The target is a STAS/SEC14 domain-containing protein from Flavobacteriaceae.

Target sequence: MNLPTNSPNKNIALPFVTLSFYNNYFIGIFKEGELVTIEKSNLISSYALDFFKDKPFVYISNRVNSYAVNPEIYPDMLGISNLAGFAVVSKNAMALKNAKFEKMFFKKPFETFNTIDEAIVWTDTLIKEHISNKAI

Starting binder sequence: MTREEFERYYEQAERLLEAYKELGGEGIEAVMRLVHHLAILAQYAYPLEPGRPLPELSEEELRELKAEYERSAAAIEAAIERLRRR

Predicted structure:
Amino acid sequence: MNLPTNSPNKNIALPFVTLSFYNNYFIGIFKEGELVTIEKSNLISSYALDFFKDKPFVYISNRVNSYAVNPEIYPDMLGISNLAGFAVVSKNAMALKNAKFEKMFFKKPFETFNTIDEAIVWTDTLIKEHISNKAI
Amino acid sequence: MTREEFERYYEQAERLLEAYKELGGEGIEAVMRLVHHLAILAQYAYPLEPGRPLPELSEEELRELKAEYERSAAAIEAAIERLRRR
């Protein structure tokens, strides 16, 4: 069993999702059978913006449960300037296969992984690239 | 839902979304609804864990899920047709 390499800086438990915040990423775990609505997405985004302020960050969707996403959430999410990327983590091959359709239309870096550790490594790469792209 | 039946839906979605993307299509509501309903149908063809209970679906509920998928697919086909006529 893998143990976390660090503890989260902040945890938020909402009725439909748990959020764990770290230095440059946060992890969301939605409950089984949820529908991610624009109201739920906006609430999550407000917590993320409050925590990260102007610092670049990555969202990691840890898909241990089955849930659905309302497509109305993506325009507002993509408008968050310091959201550097979106990672999907699942051990279910079909879930990862379906996530590729989300990737096809996502206008920011979007990748899939089998483990949280792989997603965290990718986060480091994206944050470095994001900072470099803003440097002069 | 059988795996064979689901695979036909998956292949259709792949063809439609690839064509739509190549024509410059964006992630419209119909695309996300297609992906959403495909993901639900996949749970009944490919359960995440053996023996994990899923909500039981009546024949009517399954029919409605398939109909929602098909409505979204038709909307994407219409969007493709509009892009091809420009």
């Amino acid at each position: 069993m893998n143990l976390p390499t660090n503890s989260p800086n902040k945890n938020i438990a909402l009725p439909f999702v748990t959020l764990s915040f770290y230095n440059n990423y946060f992890i969301g775990i939605f409950k089984e059978g949820e529908l991610v609505t624009i109201e739920k997405s906006n609430l999550i985004s407000s917590y993320a913006l409050d925590f990260f302020k102007d610092k670049p960050f990555v969202y990691i969707s840890n898909r241990v449960n089955s849930y659905a996403v309302n497509p109305e959430i993506y325009p507002d999410m993509l408008g968050i300037s310091n959201l550097a990327g979106f990672a999907v983590v699942s051990k279910n091959a079909m879930a990862l296969k379906n996530a590729k359709f989300e990737k096809m239309f996502f206008k920011k870096p979007f990748e899939t992984f089998n483990t949280i550790d792989e997603a965290i490594v990718w986060t480091d790469t994206l944050i470095k690239e994001h900072i470099s792209n803003k440097a002069i | 839902m059988t795996r064979e039946e689901f695979e036909r839906y998956y292949e259709q979605a792949e063809r439609l979304l690839e064509a739509y993307k190549e024509l410059g299509g964006e992630g419209i509501e119909a695309v996300m609804r297609l992906v959403h309903h495909l993901a639900i149908l996949a749970q009944y063809a490919y359960p995440l864990e053996p023996g994990r209970p899923l909500p039981e679906l009546s024949e009517e509920e399954l029919r409605e899920l398939k109909a929602e998928y098909e409505r979204s697919a038709a909307a994407i086909e219409a969007a493709i047709e509009r892009l091809r006529r420009r």

All structures and binding outcomes here are computational estimates, and none has been measured.

What does L17→T do to the binder? In the starting design, which is the first reference for comparison, L17 on helix 1 rests against target F101, M104 and F105. Predicted binding is much weaker. The variant cannot be placed reliably on the target, probably because threonine is too short and polar to cover these hydrophobic side chains.

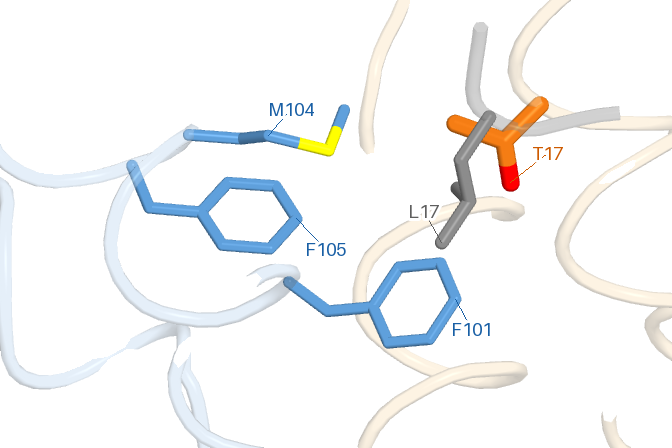
L17→T beside target F101, M104 and F105, with the old side chain gray, the new one orange and target residues blue. Each close-up shows one of several predicted models, with close polar atoms joined by dashes; the discussion ignores those that don't recur across predictions.

How does H36→R fare on helix 2, where the histidine touches target A68? The replacement is predicted to be damaging. Arginine meets target N70 and forms a salt bridge with target E72, and other contacts appear, including a salt bridge from binder E7 to target K97. These gains do not explain the result, though burying part of a charged side chain may carry a cost.

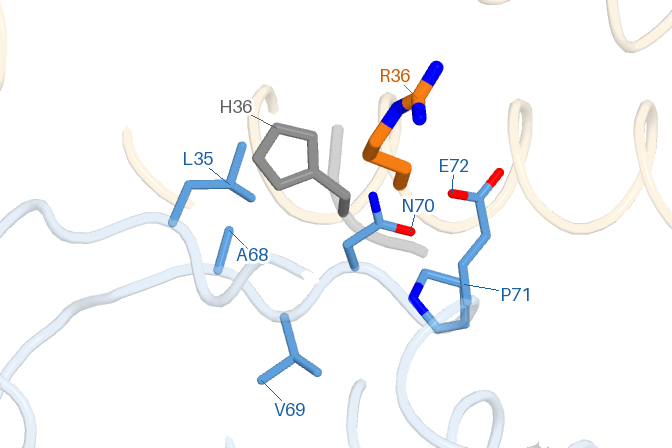
H36→R with target L35, A68, N70 and E72.

What follows from M32→E? This helix 2 methionine lies against target P71 and Y74. The variant is a poorer predicted binder. Glutamate keeps only the P71 contact, and binder L17 loses target M104. A charged group probably suits this nonpolar surface less well than methionine does.

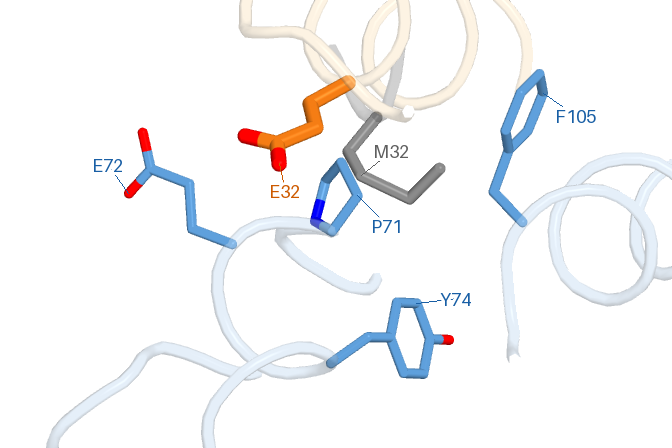
M32→E with target P71, E72, Y74 and F105.

What happens when Y10→K is paired with M32→V? Y10 on helix 1 touches target K97, N98 and F101 and hydrogen-bonds to the K97 backbone, while M32 meets target P71 and Y74. Together they are predicted to be highly deleterious, and no dependable complex emerges. Lysine could repel target K97 and valine has less reach than methionine, but their effects cannot be separated.

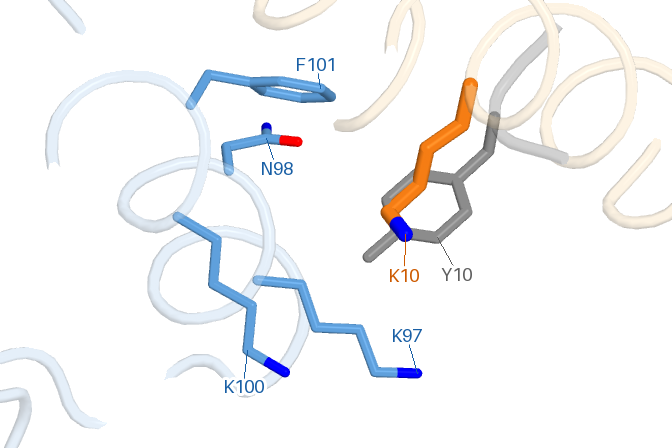
Y10→K with target K97, N98, K100 and F101.

What is the effect of L38→E, at a helix 2 leucine that leans on target F101? Predicted binding is far weaker. The binder finds no convincing position, plausibly because a carboxylate would be shielded from water beside the aromatic ring, with nothing to offset its charge.

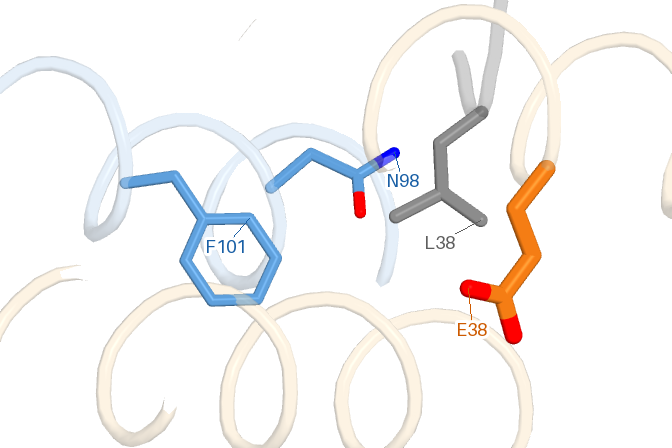
L38→E with target N98 and F101.

Does E26→D make a difference? E26 sits in a binder loop and only grazes target F105. This round yields a poorer predicted binder. Aspartate makes no lasting target contact, and the salt bridge between binder E14 and target K100 disappears. The shorter side chain may shift the loop, but the contacts offer no clear explanation.

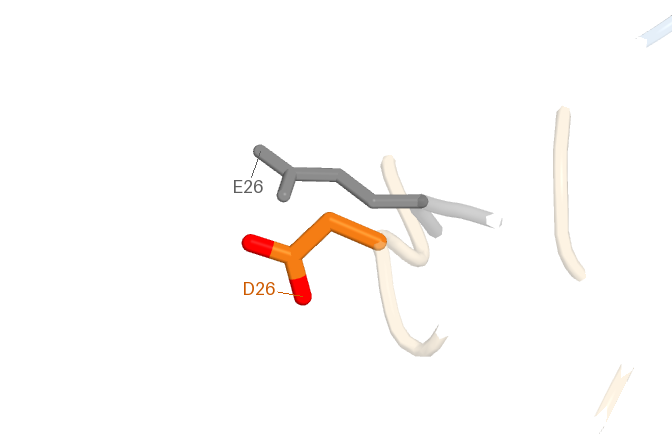
E26→D, with no target residue close enough to be drawn.

How do V31→A and A42→Q work together on helix 2? V31 touches target F105, and A42 just brushes target M94 and N98. The pair is predicted to be advantageous and becomes the reference. A31 still meets F105, while Q42 lies against M94 and N98 and hydrogen-bonds to the latter. Binder I28 gains target F105 and H36 gains target L35 and N70, although Y10 loses its hydrogen bond and E14 its salt bridge. Glutamine may fill a gap while alanine lets the helix settle, but neither is tested alone.

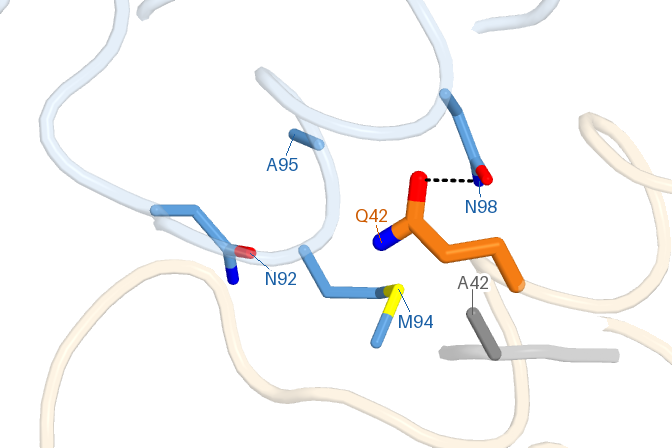
A42→Q with target N92, M94, A95 and N98.

What comes of combining E14→K, V35→A and P55→G? E14 on helix 1 touches target F101, V35 on helix 2 sits among target P71, F101 and F105, and P55 is a loop residue without steady target contact. The combination is predicted to be severely damaging, leaving the binding position uncertain. Alanine could leave a cavity among the three target rings and glycine could loosen the loop, but this round cannot apportion the loss.

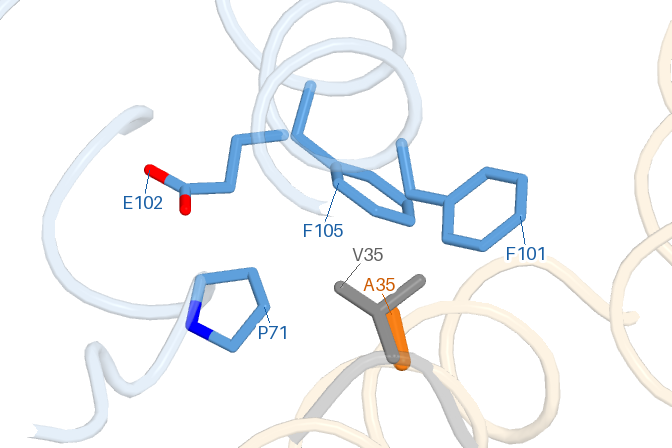
V35→A with target P71, F101, E102 and F105.

What about Y10→R with I28→T? Y10 now touches target M94, K97 and F101, and I28 on helix 2 touches target F105. Predicted binding is weaker. R10 keeps M94 but brings its positive charge near K97, T28 has no stable contact, and binder F6 lets go of M94. Repulsion and reduced cover of the two phenylalanines may both contribute.

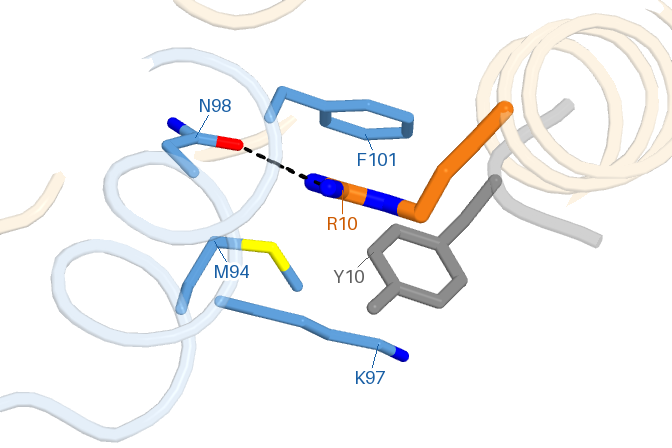
Y10→R with target M94, K97, N98 and F101.

Where do L17→Y and R52→V lead? L17 lies against target F101 and M104, while the loop residue R52 has no persistent partner in the reference. The result is a much poorer predicted binder. Y17 keeps both contacts and V52 touches target E32, so the contacts do not account for the drop. Tyrosine may be too bulky, or losing arginine near a target glutamate may matter.

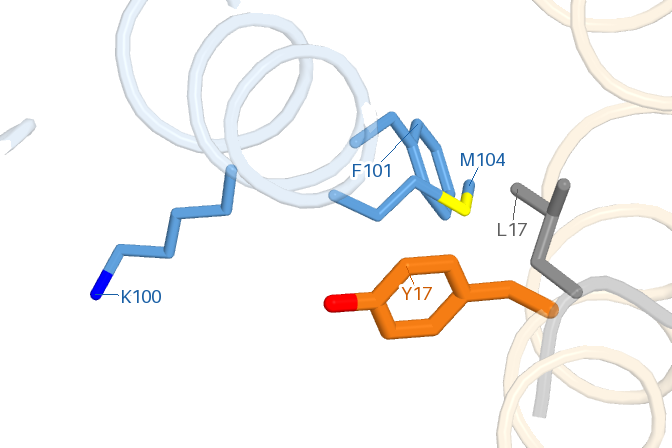
L17→Y with target K100, F101 and M104.

What does E14→K do alone, given that the glutamate touches target F101? It is predicted to be neutral, and the reference stays. Lysine also touches F101, and binder R52 gains a salt bridge with target E32. Either long side chain can presumably lay its carbon stem against the ring. The earlier triple's loss therefore more likely involves V35→A or P55→G.

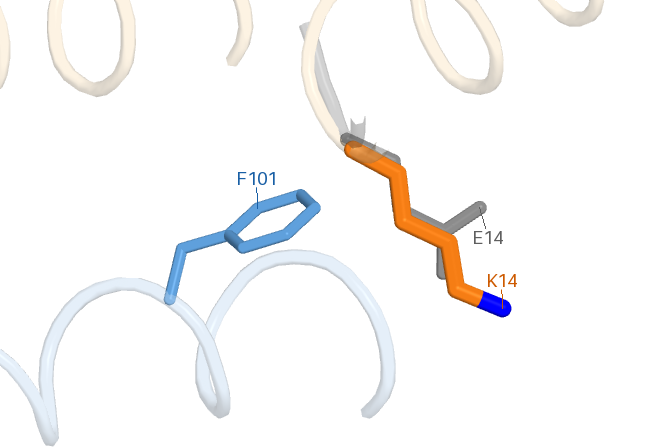
E14→K with target F101.

How does I28→E turn out, where isoleucine contacts target F105? Predicted binding is stronger, and this variant becomes the reference. Glutamate still touches F105 and gains no new partner, so the reason is unclear. Unlike the shorter threonine, it may reach the ring while leaving its polar end in water.

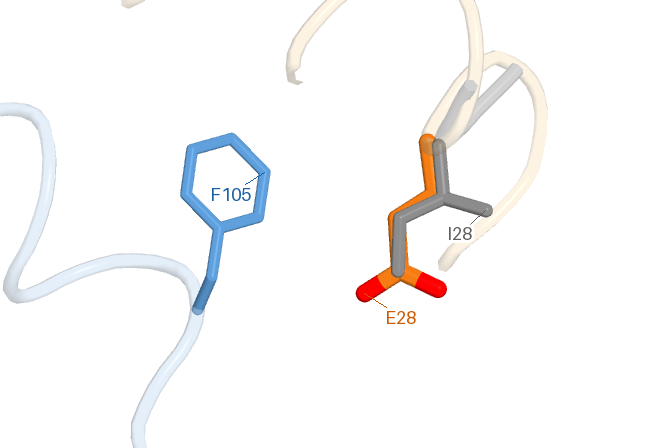
I28→E with target F105.

What happens with V35→E, at the valine between target P71, F101 and F105? The replacement is predicted to be strongly deleterious. No reliable binding arrangement remains. This position appears more enclosed than position 28, so a charge here would probably be buried among nonpolar rings.

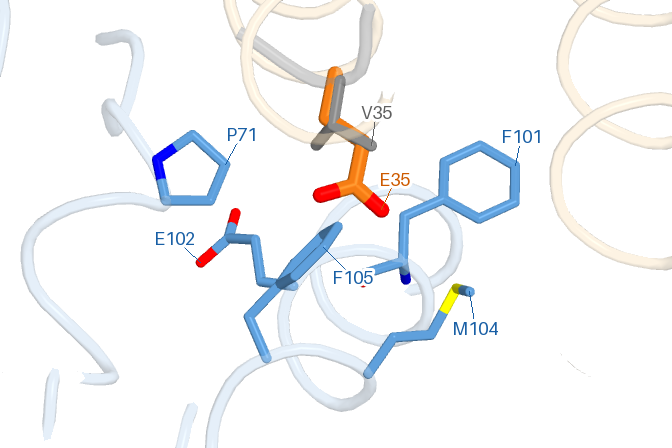
V35→E with target P71, F101, E102, M104 and F105.

What is the joint effect of Y10→F, Y20→D and M32→H? Y10 touches target M94, K97 and F101, Y20 on helix 1 covers target M104 and F105, and M32 spans target P71, E72, P75 and F105. Predicted binding is much weaker, with no trustworthy placement of the binder. Aspartate and histidine both add polarity around F105, a plausible cause, so this round says little about phenylalanine at position 10.

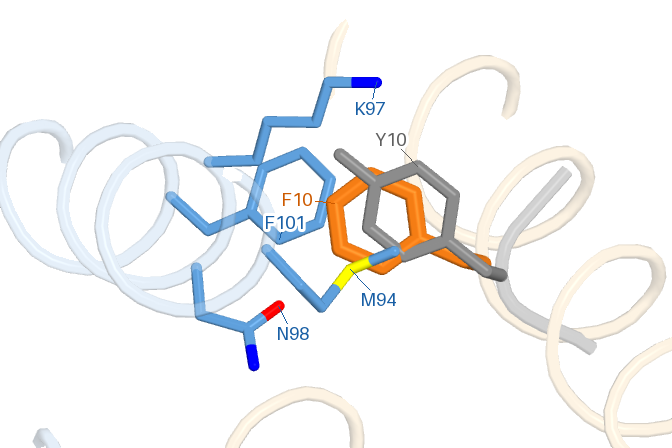
Y10→F with target M94, K97, N98 and F101.

How do L17→F, H36→N and L48→F fare together? L17 contacts target F101 and M104, H36 contacts target N70 and P71, and the loop residue L48 skims target S66 and N92. The set is predicted to be damaging. F17 adds target F105, N36 keeps only N70, and F48 settles against S66. Reduced coverage at position 36 may play a part, as may crowding at 17.

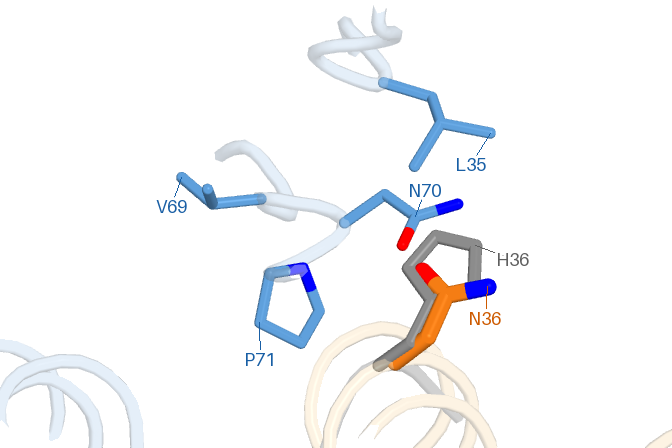
H36→N with target L35, V69, N70 and P71.

And L17→F by itself, replacing the leucine beside target F101 and M104? This too is a poorer predicted binder. Phenylalanine keeps both contacts and adds target F105, so touching more residues is not enough. Given the threonine and tyrosine rounds, the site seems to favor leucine's size and shape.

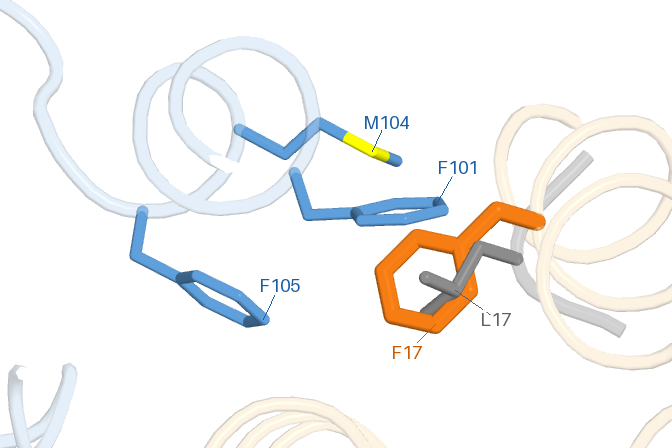
L17→F with target F101, M104 and F105.

What does H36→F change, where histidine meets target N70 and P71? It is predicted to be beneficial and gives the new reference. Phenylalanine gives up P71 but lies across target L35, A68, V69 and N70. A nonpolar ring probably matches this largely hydrophobic loop surface better than histidine, arginine or asparagine.

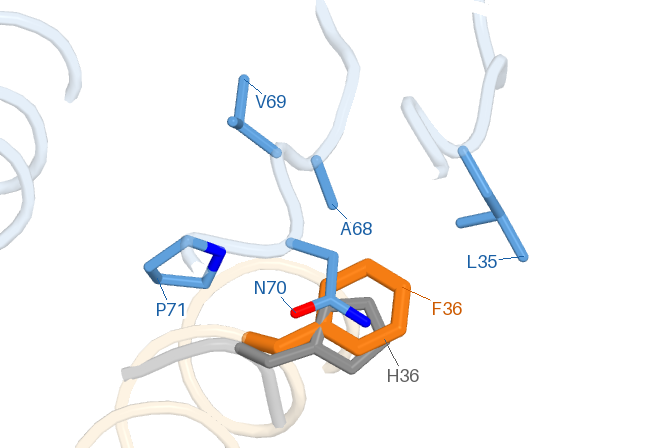
H36→F with target L35, A68, V69, N70 and P71.

What results from I40→N and Q43→F on helix 2? I40 touches target L35 and A68, while Q43 rests on target Y67 and hydrogen-bonds to its backbone. Predicted binding is weaker. N40 hardly reaches A68, and binder A39 loses that contact too. F43 meets target S66, Y67 and A68 but cannot make the hydrogen bond. Thinner nonpolar cover at 40 or bulk at 43 could be responsible.

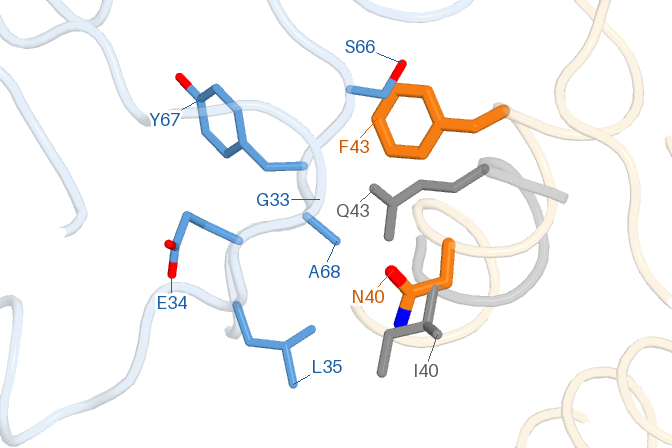
Q43→F and I40→N with target L35, S66, Y67 and A68.

What do Y10→W, Q43→I and Y46→L do together? Y10 touches target M94, K97 and F101, Q43 has its contact and backbone hydrogen bond with target Y67, and the loop residue Y46 has no steady partner. The variant is a better predicted binder and becomes the reference. W10 keeps those contacts and adds target N98, I43 meets target G33 and Y67, and L46 reaches target M94. Binder L48 gains target S66, while F6 and Q42 lose M94. Better nonpolar fit may outweigh the lost hydrogen bond, though no single replacement can take the credit.

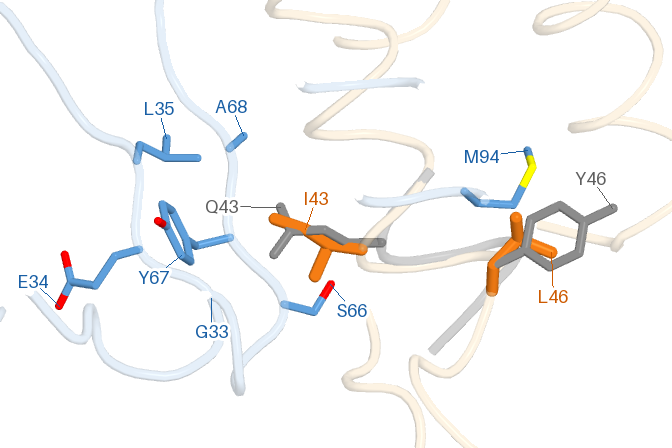
Q43→I and Y46→L with target G33, S66, Y67 and M94.

This design is the best overall, with far stronger predicted binding than the start and a confidently modelled interface. It carries Y10→W, I28→E, V31→A, H36→F, A42→Q, Q43→I and Y46→L.

Final binder sequence: MTREEFERYWEQAERLLEAYKELGGEGEEAAMRLVFHLAILQIYALPLEPGRPLPELSEEELRELKAEYERSAAAIEAAIERLRRR

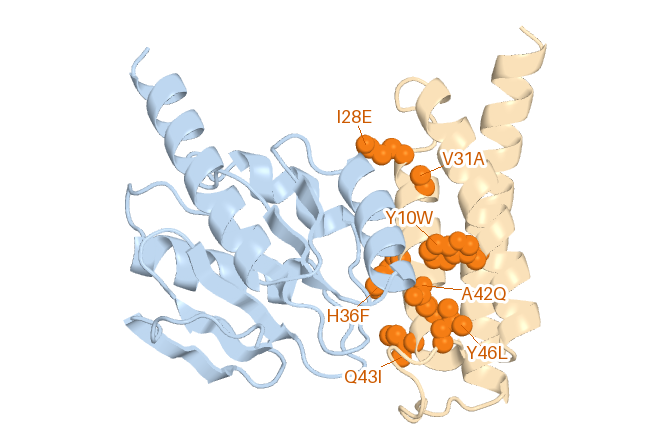
The final complex, with the target pale blue, the binder pale orange and side chains that differ from the start as orange spheres.

The predictions favor a binder that covers target F101, M104, F105 and P71 with well-fitted nonpolar side chains: leucine at binder positions 17 and 38, valine at 35 and methionine at 32, with Y20 alongside. On the target loop surface around L35 and A68, they favor phenylalanine at binder position 36. Other features have support only in combination: alanine at 31, tryptophan at 10 and leucine at 46 near target M94, isoleucine at 40 and 43, and glutamine at 42 to hydrogen-bond with target N98.

Charge is predicted to be tolerated at binder position 14, and glutamate to be advantageous at 28. The changes to avoid, according to the predictions, are glutamate at 32, 35 or 38, arginine at 36, aspartate at 26, threonine or an aromatic ring at 17, and probably a positive charge at 10 beside target K97.